The starting design is a helical minibinder of 71 residues that lays its first helix across a histidine kinase from Sphingomonadales, with its second helix alongside.

Target sequence, possibly one domain of the kinase: MWSKRINGSIETETFPAAPDLVMVFGPTERLADQAFIDRLAQRYDGAILTGCSSGTMVSGNQIDDDAVVVLGMGFDHTRLALAVQPLPDSDLSFAAGAGLARDLADDSLAGIFILSNGLNVNGSALVAGIRSAVGDTVVLSGGLAGDGARFSDTRVLARGGNPSDVVAAIGFYGDHVRIAHGSAGGWQPFGPLRTISDAAGSELRGLDDEPALALYERYLGEEAADLPASGLLYPLEIWDPQKPDDRVVRTLLAIDRAKGTLTFAGDMPQGWKARLMRGMFDDLINGASSAARHAADQAATWGVAPSACLAISCVGRRLLMGQRTEEELAAVSTVLGADIALAGFYSYGEIAPQNLTAVPCLHNQTMTITLIGERT

Starting binder: SEEERDERDERILSVFAFLILRLVRKAKQSGNPEKLEKVLNKVKEAIKIYKKKYSKKAFEKFIKNLKEGLS

This is the structural model for those sequences.
Amino acid sequence: MWSKRINGSIETETFPAAPDLVMVFGPTERLADQAFIDRLAQRYDGAILTGCSSGTMVSGNQIDDDAVVVLGMGFDHTRLALAVQPLPDSDLSFAAGAGLARDLADDSLAGIFILSNGLNVNGSALVAGIRSAVGDTVVLSGGLAGDGARFSDTRVLARGGNPSDVVAAIGFYGDHVRIAHGSAGGWQPFGPLRTISDAAGSELRGLDDEPALALYERYLGEEAADLPASGLLYPLEIWDPQKPDDRVVRTLLAIDRAKGTLTFAGDMPQGWKARLMRGMFDDLINGASSAARHAADQAATWGVAPSACLAISCVGRRLLMGQRTEEELAAVSTVLGADIALAGFYSYGEIAPQNLTAVPCLHNQTMTITLIGERT
Amino acid sequence: SEEERDERDERILSVFAFLILRLVRKAKQSGNPEKLEKVLNKVKEAIKIYKKKYSKKAFEKFIKNLKEGLS
């Protein structure tokens, strides 16, 4: 197996051999340019060509908002297949997932890598659909295409095109391929476990019979003066008590001092559990290091070095960390070493198992690492 | 400096714009007009706070991003 990343010099840089798989990450306007896509399809004829749009691409230990990043892979013993399903409406997400899984199903299927429409998708339903038709031993990873902070269009490269209304998946087959994963946010518990006692839609009014704003002011201390901006580093982790492994992070949008309430960027269901979290930038960067280490620990059992890494981080982390964003890629690269082909993008959602034994799920505000290797 | 404040405020408002666009899109996808109306009202309240609290340059860029993403 070989892997190589090409960055920005597609016309002049070459792969060491004809690739079996080519993954392209780039700005939406570049991936929407039909002439550019036609050149990619012609140049890599004979390979599976896939990829997606993003506002920010991963190029080794660096990020770039404007680059087109190309990851080529060649396999000696691994069969690949591309499946594509319509996804024009988020209501079709489960059916699209089930269709991908049925199209890829095979006794030798080892893993699936998913690239989806990032706008008209229910990511949890998509993953549930895939899980409904594949075995528990099949590794699921991937992400939802992005458009940075614009949120206006996303593209998925499939079958020589660049549609905005599909989900694509790559199946990896046989006994020689190895796929490892790691996912971590770096968000740290900052308060005790609480219950959402009073809420309506996205408005949080009370936690354990305490007014929500008063709780935030007490825990943030002097930083409460800078609300709602200071709240960006103090999200709530929430979950249904009936589904304790299905956790989401909710980020503050606004406060209402007169009512003593908070508005979040998502539903705040009454009766759910909540925990105040804190994420200093160093904690988020250490989270990315942990994700890489979890994947590397799995790969340490392969008897071969991992060849490629796909790093899929959240647009929310990119926007939040600003100028420090590259530090999380530097942390990943330090764990994995300089010899691995490291590429990826900043996504609208990350797909991976939560831990070694957990089922795959949709993540937000995480760094998600996929390592690919091939045994002889 | 004023330039440092503008840069900080632009970054802060870019995060809020992303969160708002995600929230509004999810409400639209629910197919529930009452849910969407409630979300839009909360977003309007938040925008009034941002306009008052952050620099004019940062707020104008934020509004441009929202219009582009909601179109």

On helix 1, the binder's F16 rests against target P228, A229, L232 and L253, while its F18 meets a patch around target F151, V315 and Y348. Helix 2 adds salt bridges and hydrogen bonds. All structures and binding changes described here are computed predictions, not experimental observations. Each trial makes paired replacements in the parent sequence, the best binder up to that point.

## Trial 1: Positions 14 and 23

The binder with S to G at position 14 and L to M at position 23 is predicted to outbind the starting design. Like serine, G14 only grazes the target, and M23 takes over leucine's place against target A265. Elsewhere, binder R11 gains contact with target L319 and G322, while binder R25 and Q29 lose hydrogen bonds. These mixed shifts do not clearly explain the gain. Both replacements are carried forward.

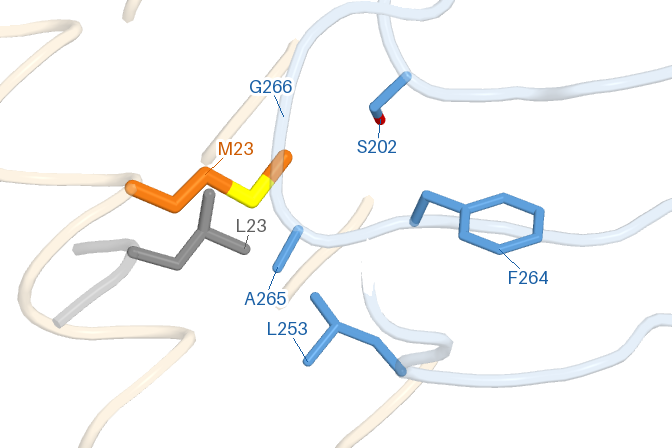
L to M at position 23 near target A265 and G266, with the old side chain gray, the new one orange and target residues blue. Each close-up shows one of several predicted models, with close polar atoms joined by dashes; the text goes by what most predictions agree on, which may be fewer bonds.

## Trial 2: Positions 16 and 65

Following F to Y at position 16 and N to L at position 65, the binder is predicted to bind more weakly. Y16 hydrogen-bonds to the backbone of target P228 and A229 but gives up packing against the proline. On helix 3, leucine cannot reproduce asparagine's hydrogen bond to the backbone of target A149. Either change could be responsible, and neither is kept.

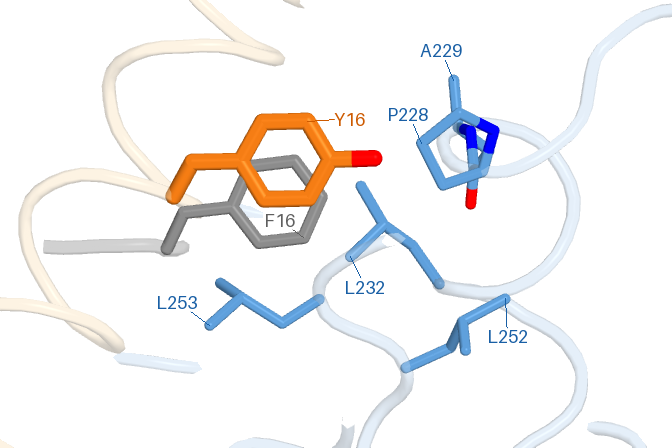
F to Y at position 16, with target P228, A229, L232 and L253.

## Trial 3: Positions 19 and 49

With L to H at position 19 and I to Q at position 49, the binder's modelled hold tightens. H19 stays against target T251 and A265 but releases L253. On helix 2, where isoleucine scarcely reaches the target, Q49 lies against target P228 and A254 and hydrogen-bonds to the backbone of I255. An amide meeting accessible backbone plausibly helps, although its effect cannot be separated from histidine's. Both replacements join the parent sequence.

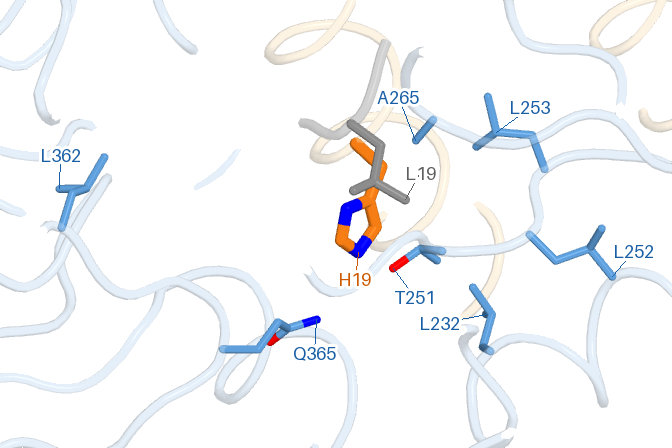
L to H at position 19, with target T251, L253 and A265.

## Trial 4: Positions 18 and 53

Upon replacements of F to L at position 18 and K to W at position 53, the complex is expected to form less readily. L18 retains target F151 and V315 but loses G316, L319 and Y348, suggesting that it underfills the patch. W53 leans on target P228 and I255 without lysine's hydrogen bond to the L227 backbone. The parent sequence stands.

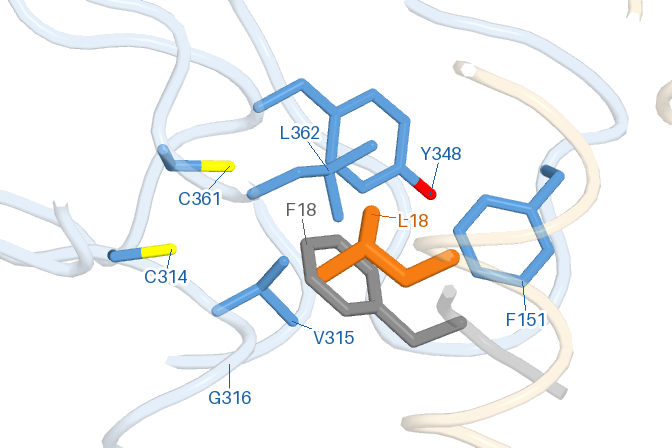
F to L at position 18, with target F151, V315, G316 and Y348.

## Trial 5: Positions 49 and 50

If the binder carries Q to V at position 49 and Y to F at position 50, it is predicted to bind less strongly. The short valine makes no lasting target contact. F50, lacking a hydroxyl, forfeits the hydrogen bond to the backbone of target L253 and only brushes that residue. Helix 2 thus loses its polar links to this target strand, a likely cause of the decline. Neither replacement is retained.

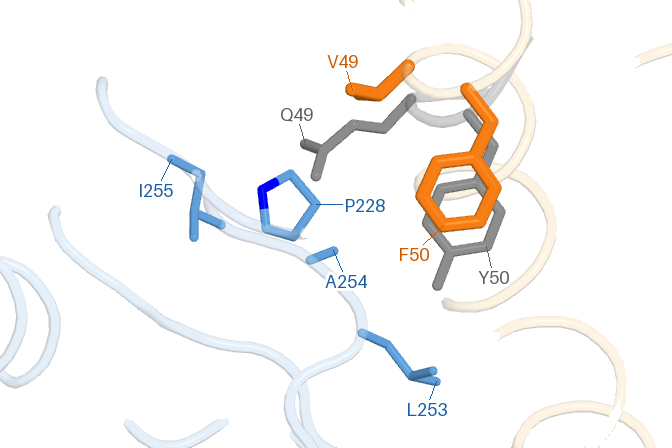
Q to V at position 49 and Y to F at position 50, with target P228, L253, A254 and I255.

## Trial 6: Positions 22 and 54

The variant with R to Q at position 22 and Y to F at position 54 seems, as modelled, to bind about as strongly as the parent sequence. Q22 preserves the hydrogen bond to target N364, though not the one to the Y348 backbone. F54, in a binder loop, settles against target A229. Gains and losses may cancel, and the parent sequence is unchanged.

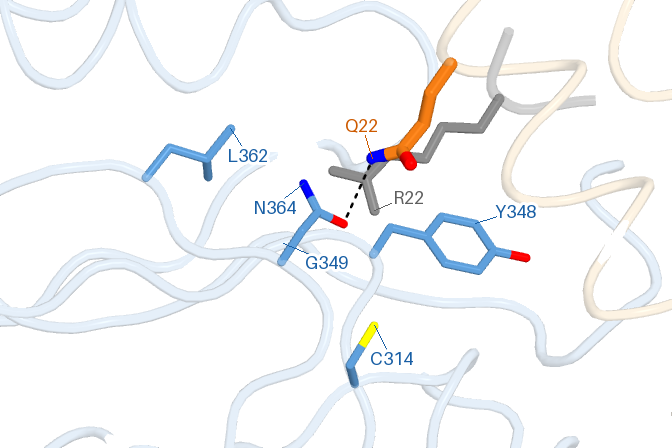
R to Q at position 22, with target Y348 and N364.

## Trial 7: Positions 12 and 50

The binder with I to V at position 12 and Y to W at position 50 underperforms the parent sequence in predicted binding. V12 still meets target A229, and W50 keeps both packing and a backbone hydrogen bond at target L253. However, binder F16, I20 and R22 lose their respective contacts with target A229, L253 and N364. The altered side-chain sizes may unsettle helix 1. Both replacements are dropped.

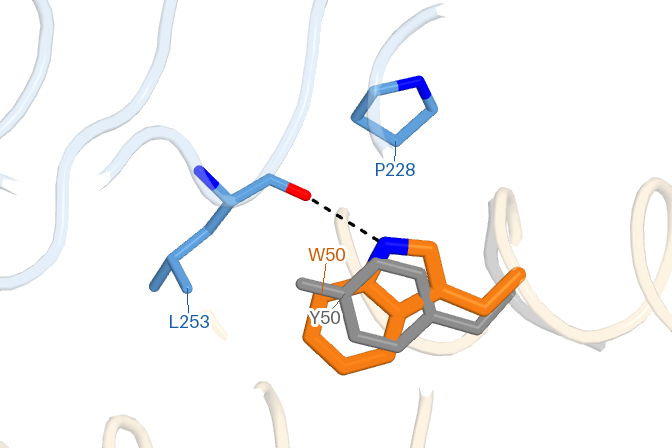
Y to W at position 50, with target P228 and L253.

## Trial 8: Positions 16 and 22

Following F to L at position 16 and R to M at position 22, computed binding is far weaker. L16 reaches target L232 and L253 but no longer P228 or A229. M22 cannot replace arginine's hydrogen bonds to target Y348 and N364 and finds no stable partner. Losing aromatic coverage and a polar anchor together probably accounts for the large drop. The parent sequence stays.

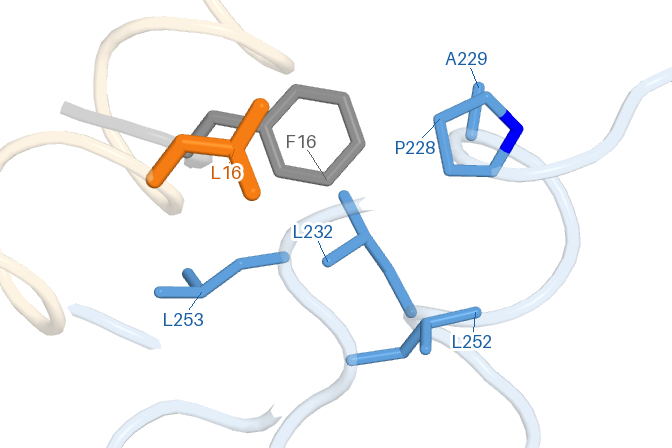
F to L at position 16, with target P228, A229, L232 and L253.

## Trial 9: Positions 18 and 23

With F to Y at position 18 and M to L at position 23, the predicted hold is essentially unchanged. Y18 covers the same target residues as phenylalanine, consistent with a patch that suits an aromatic ring and tolerates a hydroxyl. The restored L23 touches target A265 but not G266, at no evident net cost. Neither replacement is adopted.

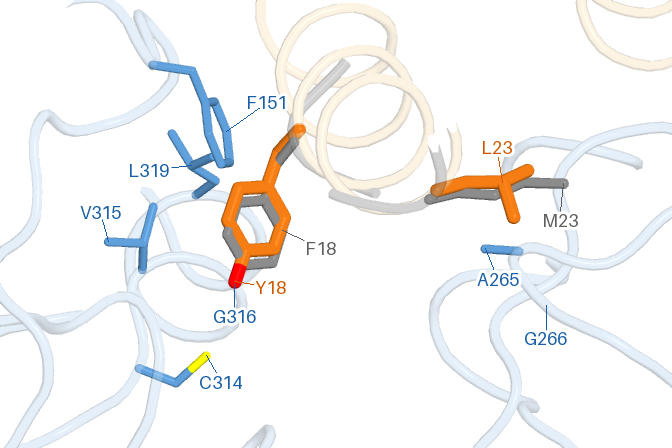
F to Y at position 18 and M to L at position 23, with target F151, V315, A265 and G266.

## Trial 10: Positions 14 and 18

Upon replacements of G to N at position 14 and F to Y at position 18, the complex is expected to form about as readily. Y18 again preserves the ring's contacts. N14 merely skims target A149 and L319, so position 14 appears to lie at the rim of the interface. The parent sequence is retained.

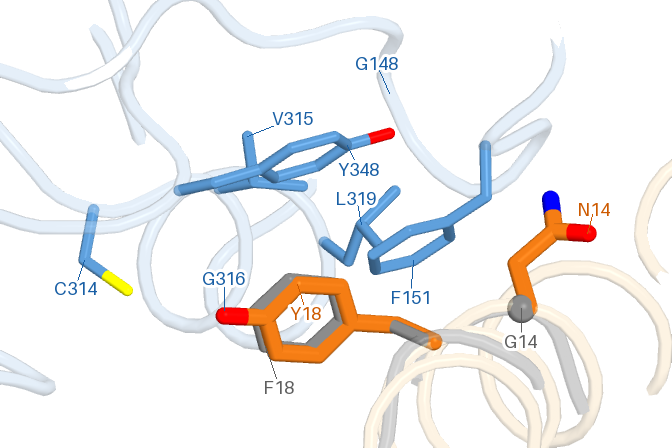
G to N at position 14 and F to Y at position 18, with target F151, V315, L319 and Y348.

## Trial 11: Positions 20 and 46

If the binder takes I to V at position 20 and A to Q at position 46, it is predicted to bind far less strongly. The shorter V20 nearly loses target L253. Q46 gains packing against target A254, yet binder F16 parts from target A229, and binder R22 from target N364. A gap at position 20, crowding at position 46, or both may disturb the fit. The pair is discarded.

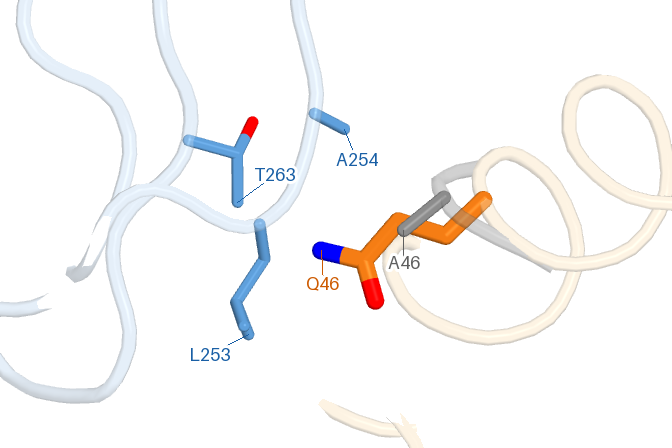
A to Q at position 46, with target L253, A254 and T263.

## Trial 12: Positions 29 and 35

The variant with Q to H at position 29 and K to Q at position 35 appears roughly equal to the parent sequence in computed affinity. H29 trades contacts with target S90 and L119 for hydrogen bonds to D91 and N122. Neutral Q35 loses the salt bridge to target D267, which may be dispensable or offset by the new bonds. The parent sequence remains in place.

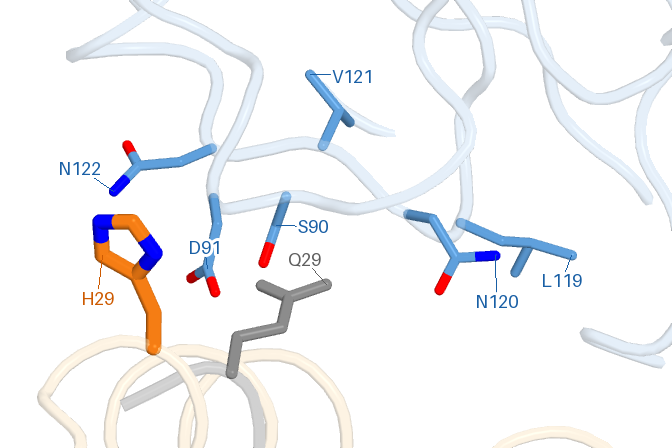
Q to H at position 29, with target S90, D91, L119 and N122.

## Trial 13: Positions 46 and 53

The binder with A to Y at position 46 and K to R at position 53 falls far short of the parent sequence in predicted binding. Y46 adds packing against target L253, A254 and T263, but binder F16, I20 and K35 all lose contacts, as though the ring wedges the surfaces apart. R53 keeps lysine's interactions while bringing its positive charge near target R257, a possible repulsion. Neither replacement is kept.

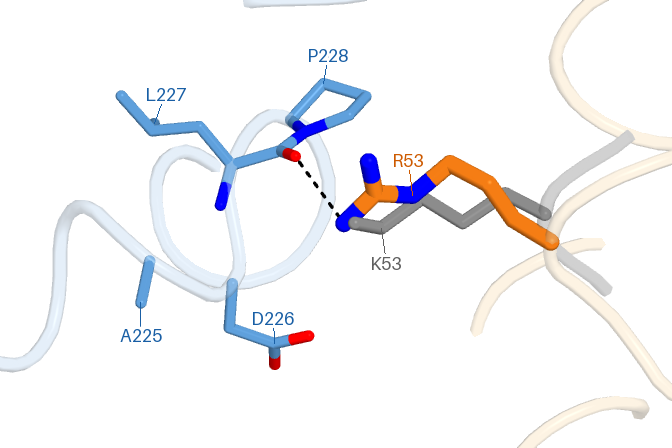
K to R at position 53, with target D226, L227 and P228.

## What the target asks of a binder

The best design comes from trial 3. It carries G14, H19, M23 and Q49 and is predicted to bind far better than the start, through a confidently modelled interface.

Final binder: SEEERDERDERILGVFAFHILRMVRKAKQSGNPEKLEKVLNKVKEAIKQYKKKYSKKAFEKFIKNLKEGLS

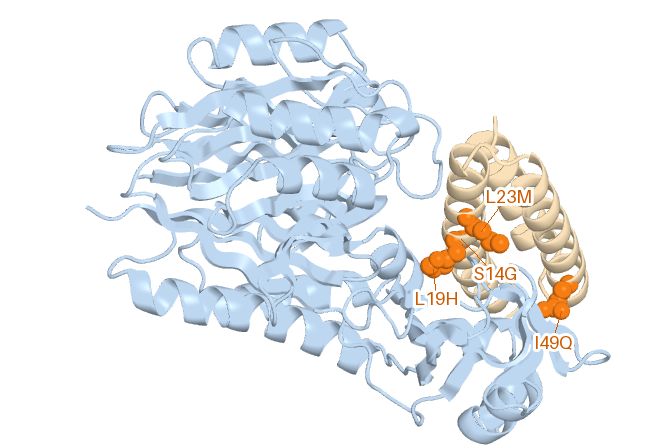
The final complex, with the target pale blue, the binder pale orange and side chains that differ from the start as orange spheres.

Because replacements come in pairs, preferences at single positions remain inferences. On helix 1, the predictions favor phenylalanine at position 16 against target P228 and A229, phenylalanine or tyrosine at 18 beside target F151, and isoleucine at 20 against target L253. Position 22 suits a hydrogen-bonding side chain, arginine or glutamine, facing target N364. On helix 2, they favor polar groups that reach the target's backbone: Q49, accompanied by H19 on helix 1, along with Y50 and K53. Binder positions 14, 23, 29, 35 and 54 appear more permissive.

The predictions discourage shrinking the rings at 16 and 18, removing the polar groups at 22, 49 and 50, and adding bulk at 46 or 50. A larger side chain can keep or add contacts of its own while the rest of the interface loses its fit.